Stepwise changes to a minibinder against NusB

The target is the antitermination protein NusB from Chloroflexota.

Target sequence: MSETKQISFDAVVESEGKFTFVAIPFSPREVWGAKPRFSVCGTINEKAVRGTLGALGQDYFLRLGATWLRDNGINPGDQVNVMLALEGPQEENLAEEIKLALIANEKAKTFFDGLPTFYRKNFIRWIESAKRGETRTKRIKEMLILLEEGKREK

Starting binder sequence: DEEFFSEEEAERIVRAFIRALRREGERGDSRAMRELLYYKENGLSREKFDEVLAYFEALGIDVTDELQQ

Here is the predicted structure of the unmutated complex.
Amino acid sequence: MSETKQISFDAVVESEGKFTFVAIPFSPREVWGAKPRFSVCGTINEKAVRGTLGALGQDYFLRLGATWLRDNGINPGDQVNVMLALEGPQEENLAEEIKLALIANEKAKTFFDGLPTFYRKNFIRWIESAKRGETRTKRIKEMLILLEEGKREK
Amino acid sequence: DEEFFSEEEAERIVRAFIRALRREGERGDSRAMRELLYYKENGLSREKFDEVLAYFEALGIDVTDELQQ
């Protein structure tokens, strides 16, 4: 079960433009399995950190926000010890009805999982804003049709 | 033909993207900043909106809250 595997490594905090990050020196896909995205949690120099890995081709990195850097006293050029694990099940945040509907429709699920976060969250919000269960069920069915058609939004 | 957002909606979207960049530590005249200001002045197509989303996704930055205002 590689999803809970914790990886430690030393890194130098890098910057590109104004963005600050640590490079991931291993393949997340080889360690944690092939996934559309990798949300991780752990520590940098024993300071708590979490985030979704950025990717450029096959290179992965964890971006560090300005507030986090200031609050933890970490700067570009610092050598740090990083400890990361895959954050718990990503699908726990989806309503069970939506999760089951996607699981039952492989084509729709594959397309949904490949969508940018903005589009995924828009579908979820639209479905969950329904006050009546009948409406929510209809919106789920409509979402599945749209996803099968390769549509990113209603 | 390429769909364009209205001038009002393009300005809202560009401002949202800029807020997200600043939240993540970007300041001043970055390439991303200049490109967004170009779209504000010259129009923002759906295609370019999706390209900007892909840029943020590749960086691991979730812009949903800013875009939803």

All structures and binding outcomes here are computed predictions, not assay measurements.

The first step, p.Ala54Phe, enlarges a residue in binder helix 3 that has no steady target contact. The variant's affinity is estimated to be lower than that of the running best, the starting design. It cannot be placed reliably on the target, so contacts offer no explanation.

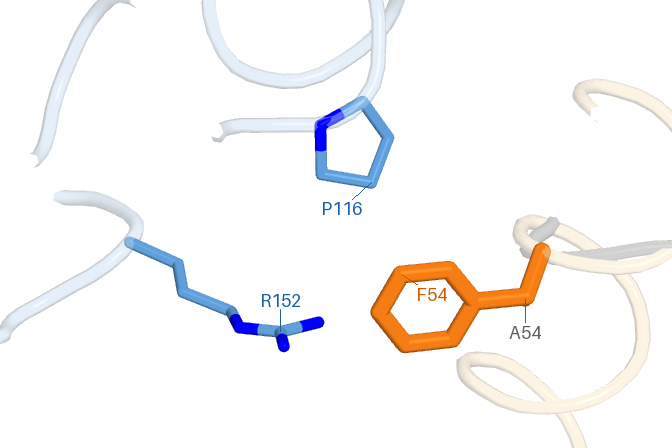
Replacement p.Ala54Phe overlaid on the earlier pose, with the old side chain gray, the new one orange, and target Pro116 and Arg152 blue. These views use one predicted model apiece and draw its polar contacts as dashes; the text follows the consensus of the predictions, so the two can differ.

The next step combines p.Leu59Phe in helix 3 with p.Thr64Ser and p.Leu67Ile in helix 4. Binder Leu59 rests against target Phe19 and Phe61, while Thr64 and Leu67 meet target Phe118, the threonine also reaching target Lys121. Together, the replacements are predicted to impair binding and are dropped. No dependable pose emerges; reshaping side chains at both aromatic patches may spoil the fit.

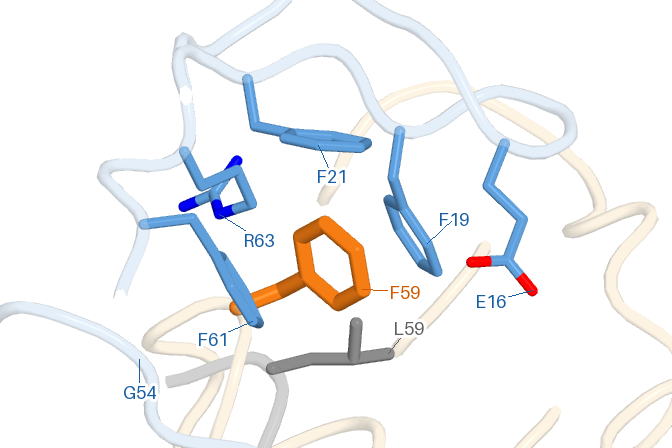
Replacement p.Leu59Phe with target Phe19, Phe61 and Arg63.

Replacement p.Asp62Leu changes a binder loop residue that forms a salt bridge with target Lys121. The variant is expected to fall far short of the running best. Its placement is uncertain, but leucine cannot pair with a positive charge, a plausible cause.

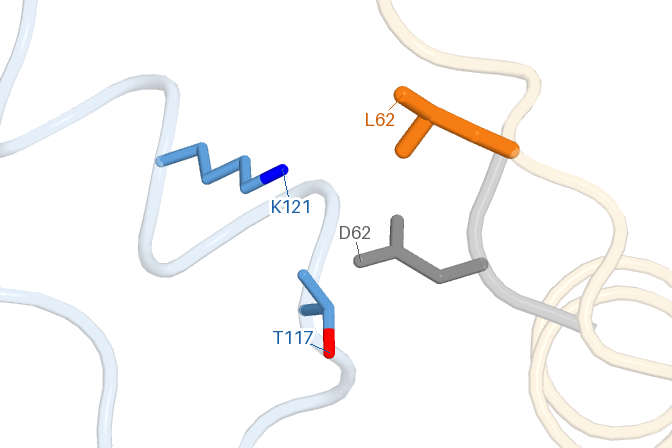
Replacement p.Asp62Leu with target Thr117 and Lys121.

Next come p.Glu57Gln and p.Ala58His in helix 3, with p.Gln68Trp in helix 4. Binder Glu57 touches target Pro116 and hydrogen-bonds to Thr117, binder Ala58 shares a backbone hydrogen bond with target Ala55, and binder Gln68 hydrogen-bonds to target Asn122 and Arg125. This binder is modelled to stick much worse than the running best. Added bulk or lost polar bonds could be responsible, but there is no reliable pose and no replacement is isolated.

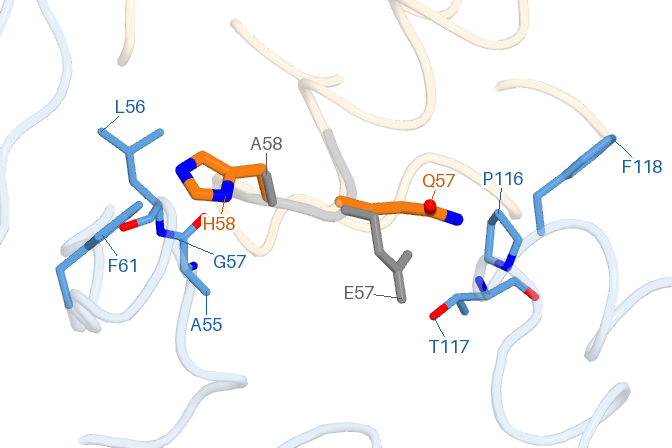
Replacements p.Glu57Gln and p.Ala58His overlaid on the earlier pose, with target Ala55, Pro116 and Thr117.

Replacement p.Leu59Gly changes only the helix 3 leucine lying against target Phe19 and Phe61. The predicted effect is much weaker binding. The geometry is unresolved, but glycine offers these rings no hydrophobic side chain and may also loosen the helix.

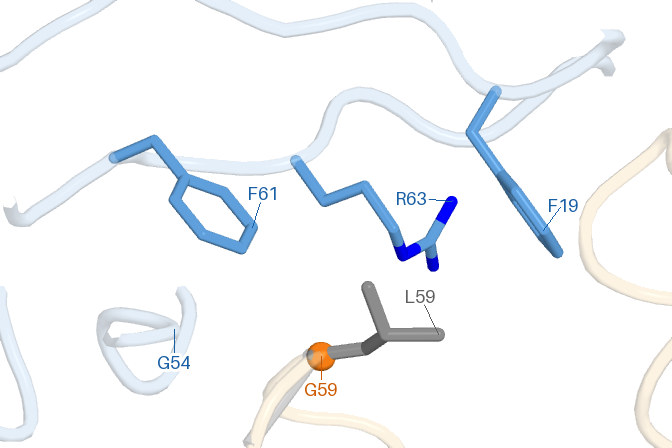
Replacement p.Leu59Gly overlaid on the earlier pose, with target Phe19 and Phe61.

Replacement p.Ala58Tyr alters the neighboring binder residue, whose backbone bonds to target Ala55. The computed outcome is a large loss of engagement, so the starting design remains the running best. No trustworthy pose results. Where two backbones approach this closely, there is probably little room for a ring.

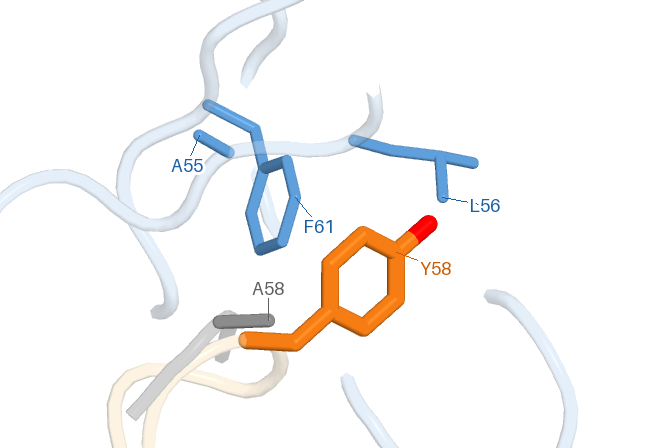
Replacement p.Ala58Tyr overlaid on the earlier pose, with target Ala55, Leu56 and Phe61.

The following step joins p.Ala20Ile in helix 1 with p.Ala54Phe and p.Gln68Asn. Neither alanine steadily contacts the target, while binder Gln68 bonds to target Asn122 and Arg125. Affinity is estimated to be higher than that of the running best, and all three replacements are carried forward.

The binder shifts, and its Phe54 lies against target Pro36, Arg37, Leu115 and Pro116. Binder Asn68 keeps only the bond to target Asn122, and binder Ile20 makes no steady contact. Binder Arg31 gains a salt bridge to target Asp59, while binder Glu24 loses one to target Arg63. The ring's new packing may help, but p.Ala54Phe alone is unfavorable, so any benefit seems to depend on its companions or the shifted pose.

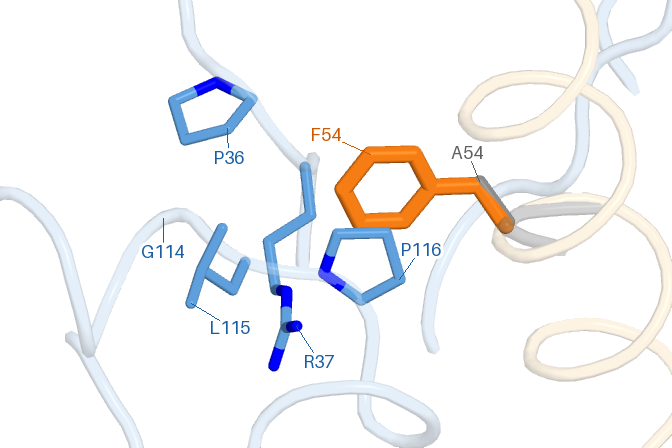
Replacement p.Ala54Phe, with the old binder overlaid on the new pose, beside target Pro36, Arg37, Leu115 and Pro116.

Replacement p.Ala58Gly removes the methyl group of a helix 3 residue that now touches target Phe61. It is predicted to improve binding and is kept. The glycine lightly brushes target Thr52, Leu53, Gly54, Phe61 and Arg63. Binder Arg31 gains contact with target Leu56, while binder Phe54 loses target Pro36. A tight space would explain this result and fit the histidine and tyrosine variants too.

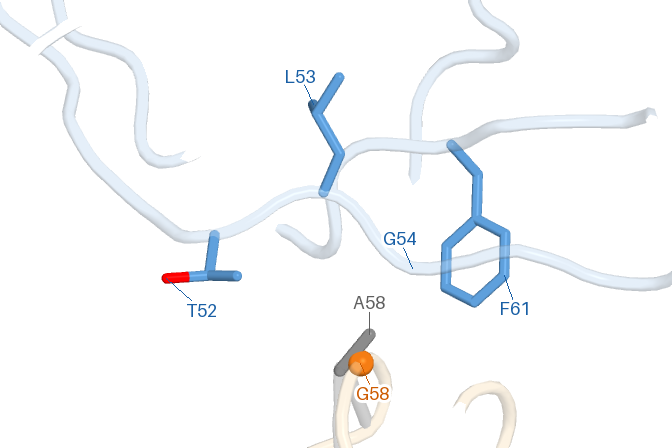
Replacement p.Ala58Gly with target Thr52, Leu53, Gly54 and Phe61.

Next are p.Glu24Tyr in helix 1, p.Glu41Arg in helix 2 and p.Phe54Tyr. Binder Glu24 touches target Phe19 and shares a backbone bond with target Lys18, binder Glu41 has no steady contact, and binder Phe54 meets target Leu115 and Pro116. The variant is expected to fall well short of the running best. The pose shifts: binder Tyr54 bonds to the backbone of target Gly114 but leaves Leu115, and neither of the other new residues holds the target. Losing the foothold at binder position 24 may contribute.

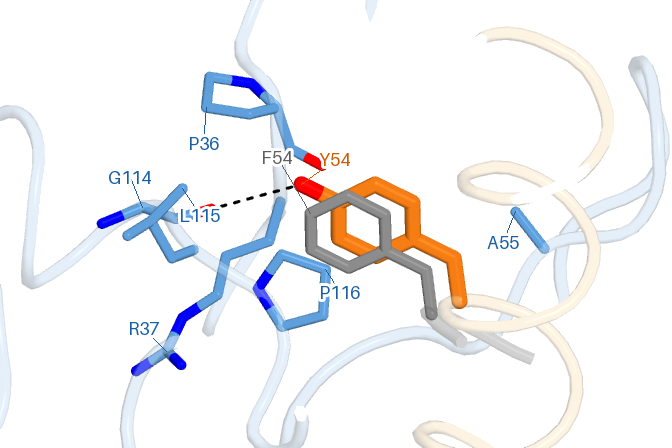
Replacement p.Phe54Tyr with target Gly114, Leu115 and Pro116.

Replacement p.Asn68Thr changes the helix 4 residue hydrogen-bonded to target Asn122. This binder is modelled to stick worse than the running best. Threonine only grazes target Phe118 and Asn122, and binder Asp65 loses its salt bridge to target Arg125. The shorter side chain probably cannot reach to make the hydrogen bond.

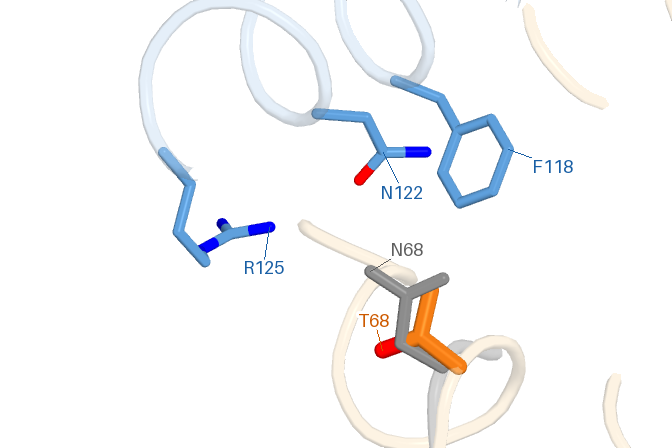
Replacement p.Asn68Thr with target Phe118, Asn122 and Arg125.

Another step combines p.Leu53Phe, p.Asp62Glu and p.Asp65Glu. Leu53, in binder helix 3, nestles against target Pro116, Phe118 and Tyr119, while the aspartates pair with target Lys121 and Arg125, respectively. The predicted effect is much weaker binding, with no reliable pose. The charges are preserved, which suggests that size or reach matters at one or more of these positions.

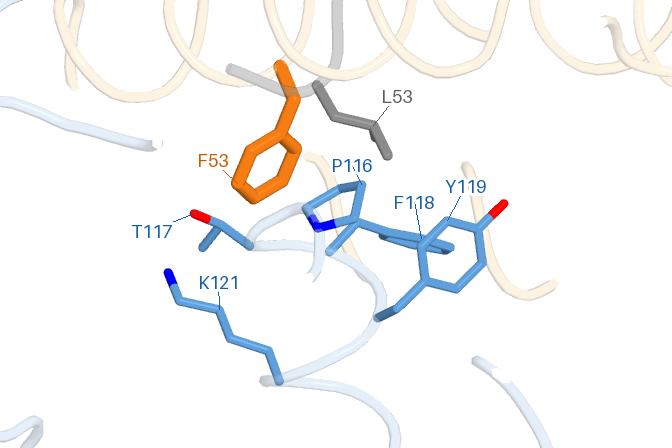
Replacement p.Leu53Phe with target Pro116, Phe118 and Tyr119.

Replacement p.Thr64Asn alters a helix 4 residue resting on target Phe118. The computed outcome is a loss of engagement. Yet asparagine hydrogen-bonds to target Asn122 and the Phe118 backbone, and touches target Phe118 and Lys121. These added contacts do not explain the result.

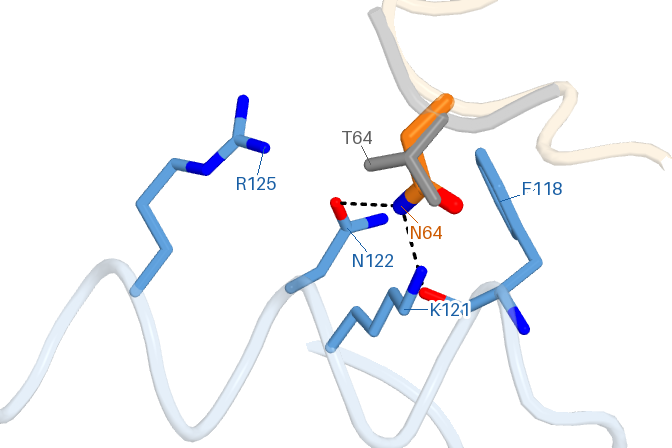
Replacement p.Thr64Asn with target Phe118, Lys121 and Asn122.

Next come p.Leu59His, p.Asp62Glu and p.Leu67Val. Binder Leu59 meets target Phe19 and Phe61, and its backbone bonds to target Arg63. The aspartate pairs with target Lys121, and binder Leu67 touches target Phe118. Affinity is estimated to be far below that of the running best. Placement is uncertain, but polar histidine and shorter valine may suit the aromatic patches poorly, and glutamate may misplace the charge.

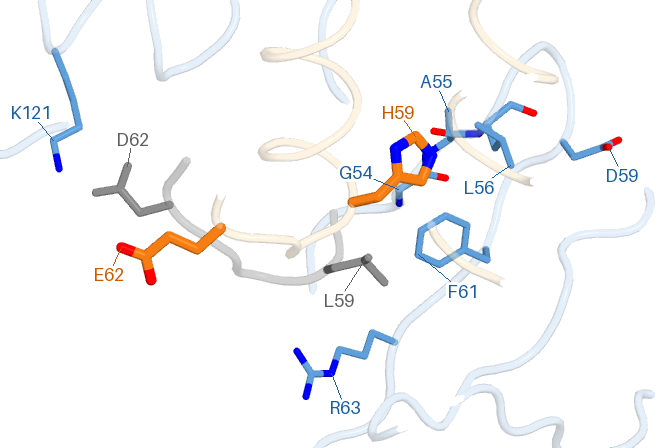
Replacements p.Leu59His and p.Asp62Glu overlaid on the earlier pose, with target Phe61, Arg63 and Lys121.

The following step brings p.Arg46Phe, p.Leu59Tyr and p.Ile61Asp. Arg46, in binder helix 3, hydrogen-bonds to target Tyr119 and pairs with target Glu153, beside the like-charged Arg152. Binder Leu59 and loop residue Ile61 both touch target Phe19. The combination is predicted to impair binding severely and gives no dependable pose. Removing a salt bridge, crowding the leucine's site and putting a charge beside a ring could each contribute.

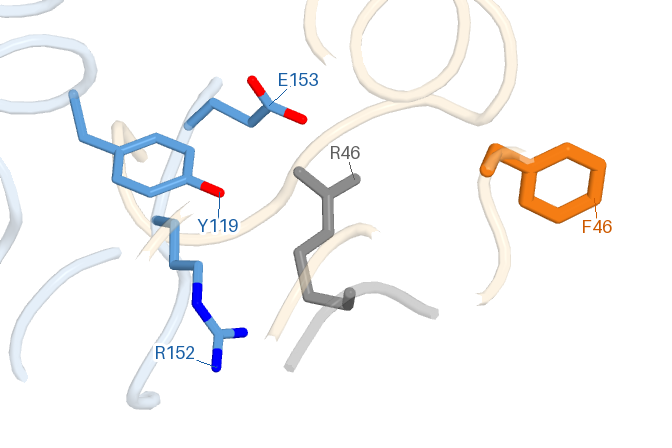
Replacement p.Arg46Phe overlaid on the earlier pose, with target Tyr119, Arg152 and Glu153.

Replacements p.Glu24Phe, p.Glu26Ile and p.Glu35Leu exchange three binder glutamates. The first contacts target Lys18 and Phe19; the second, in a loop, touches target Phe19 and the like-charged Glu16; the third, in helix 2, meets target Leu56. This binder is modelled to stick better than the running best, and all three are kept.

Binder Phe24 retains the backbone bond and lies against target Lys18 and Phe19. Binder Ile26 touches target Glu16 and Phe19, while binder Leu35 only skims target Leu56. Relieved repulsion and better hydrophobic cover are plausible reasons, though no single replacement can take the credit.

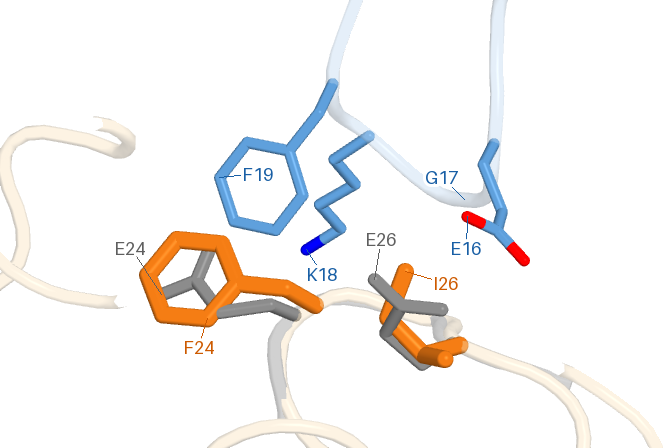
Replacements p.Glu24Phe and p.Glu26Ile with target Glu16, Lys18 and Phe19.

Next are p.Arg46Gln, p.Leu59Phe and p.Thr64Arg. The original arginine engages target Tyr119, Arg152 and Glu153, the leucine target Phe19, Phe61 and Arg63, and the threonine target Phe118 and Lys121. The predicted effect is much weaker binding. With no reliable pose, possible causes include a lost salt bridge, an oversized ring and a new positive charge near target Lys121.

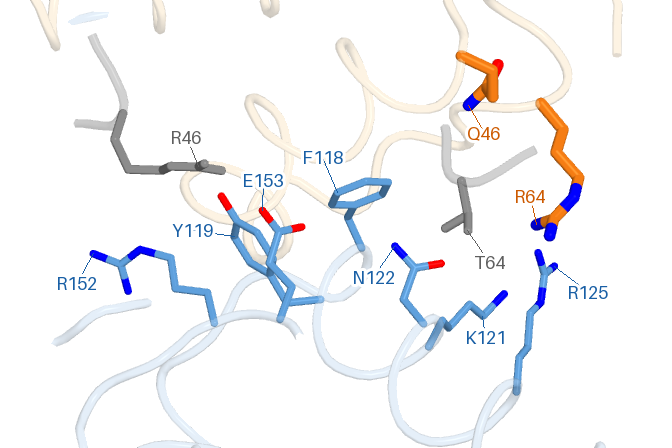
Replacements p.Thr64Arg and p.Arg46Gln overlaid on the earlier pose, with target Phe118, Lys121 and Glu153.

Another step combines p.Phe24Val, p.Ile26Lys and p.Arg31Gly. Binder Phe24 and Ile26 together cover target Glu16, Lys18 and Phe19, while Arg31, in binder helix 2, bonds to the backbone of target Leu56 and pairs with target Asp59. The computed outcome is a large loss of engagement. Valine and lysine retain only target Phe19, and glycine scarcely reaches target Leu56. The lost packing and polar bonds probably add up.

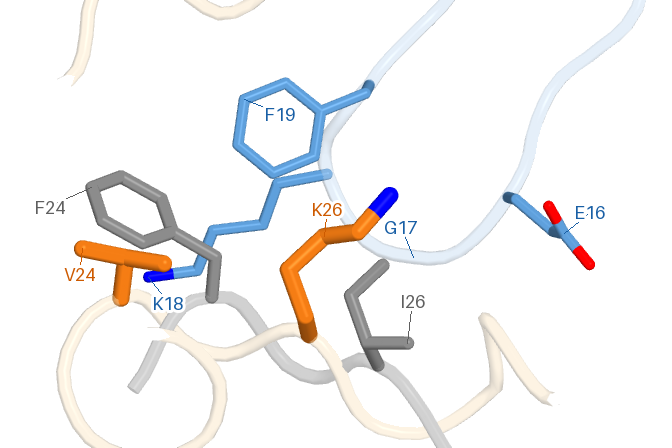
Replacements p.Phe24Val and p.Ile26Lys with target Glu16, Lys18 and Phe19.

The overall best design carries p.Ala20Ile, p.Glu24Phe, p.Glu26Ile, p.Glu35Leu, p.Ala54Phe, p.Ala58Gly and p.Gln68Asn. It is predicted to bind far better than the starting design, with a confidently modelled interface.

Final binder sequence: DEEFFSEEEAERIVRAFIRILRRFGIRGDSRAMRLLLYYKENGLSREKFDEVLFYFEGLGIDVTDELNQ

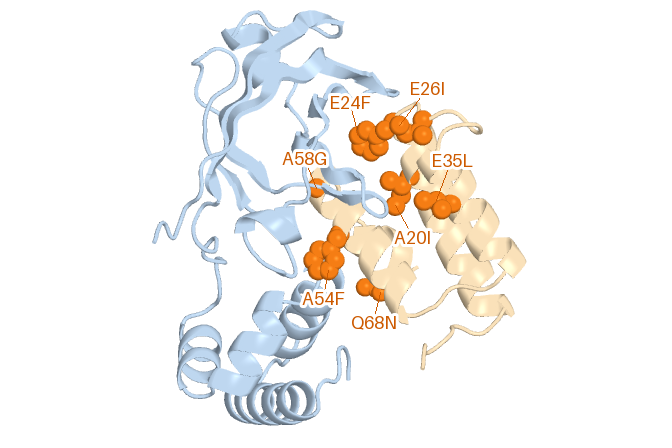
The whole final complex, with the target pale blue, the binder pale orange and side chains that differ from the start as orange spheres.

The predictions favor hydrophobic cover over two target patches. Binder Phe24, Ile26, Tyr55, Leu59 and Ile61 cover the region around target Phe19 and Phe61. Binder Phe49, Leu53, Phe54, Thr64 and Leu67 cover the stretch from target Leu115 to Tyr119, although the phenylalanine at binder position 54 is favored only in combination. At binder position 58, glycine fares best of the residues tried.

Around these patches, the predictions favor keeping salt bridges from binder Arg31, Arg46, Asp50, Glu57, Asp62 and Asp65 to target Asp59, Glu153, Arg152, Arg37, Lys121 and Arg125, respectively, plus the hydrogen bond from binder Asn68 to target Asn122. In the binder, they discourage a ring at 58, replacing Leu59 or Thr64, removing the charge at 62, threonine at 68, and possibly an acidic residue facing target Glu16. Preferences drawn from grouped replacements are less certain than those tested singly.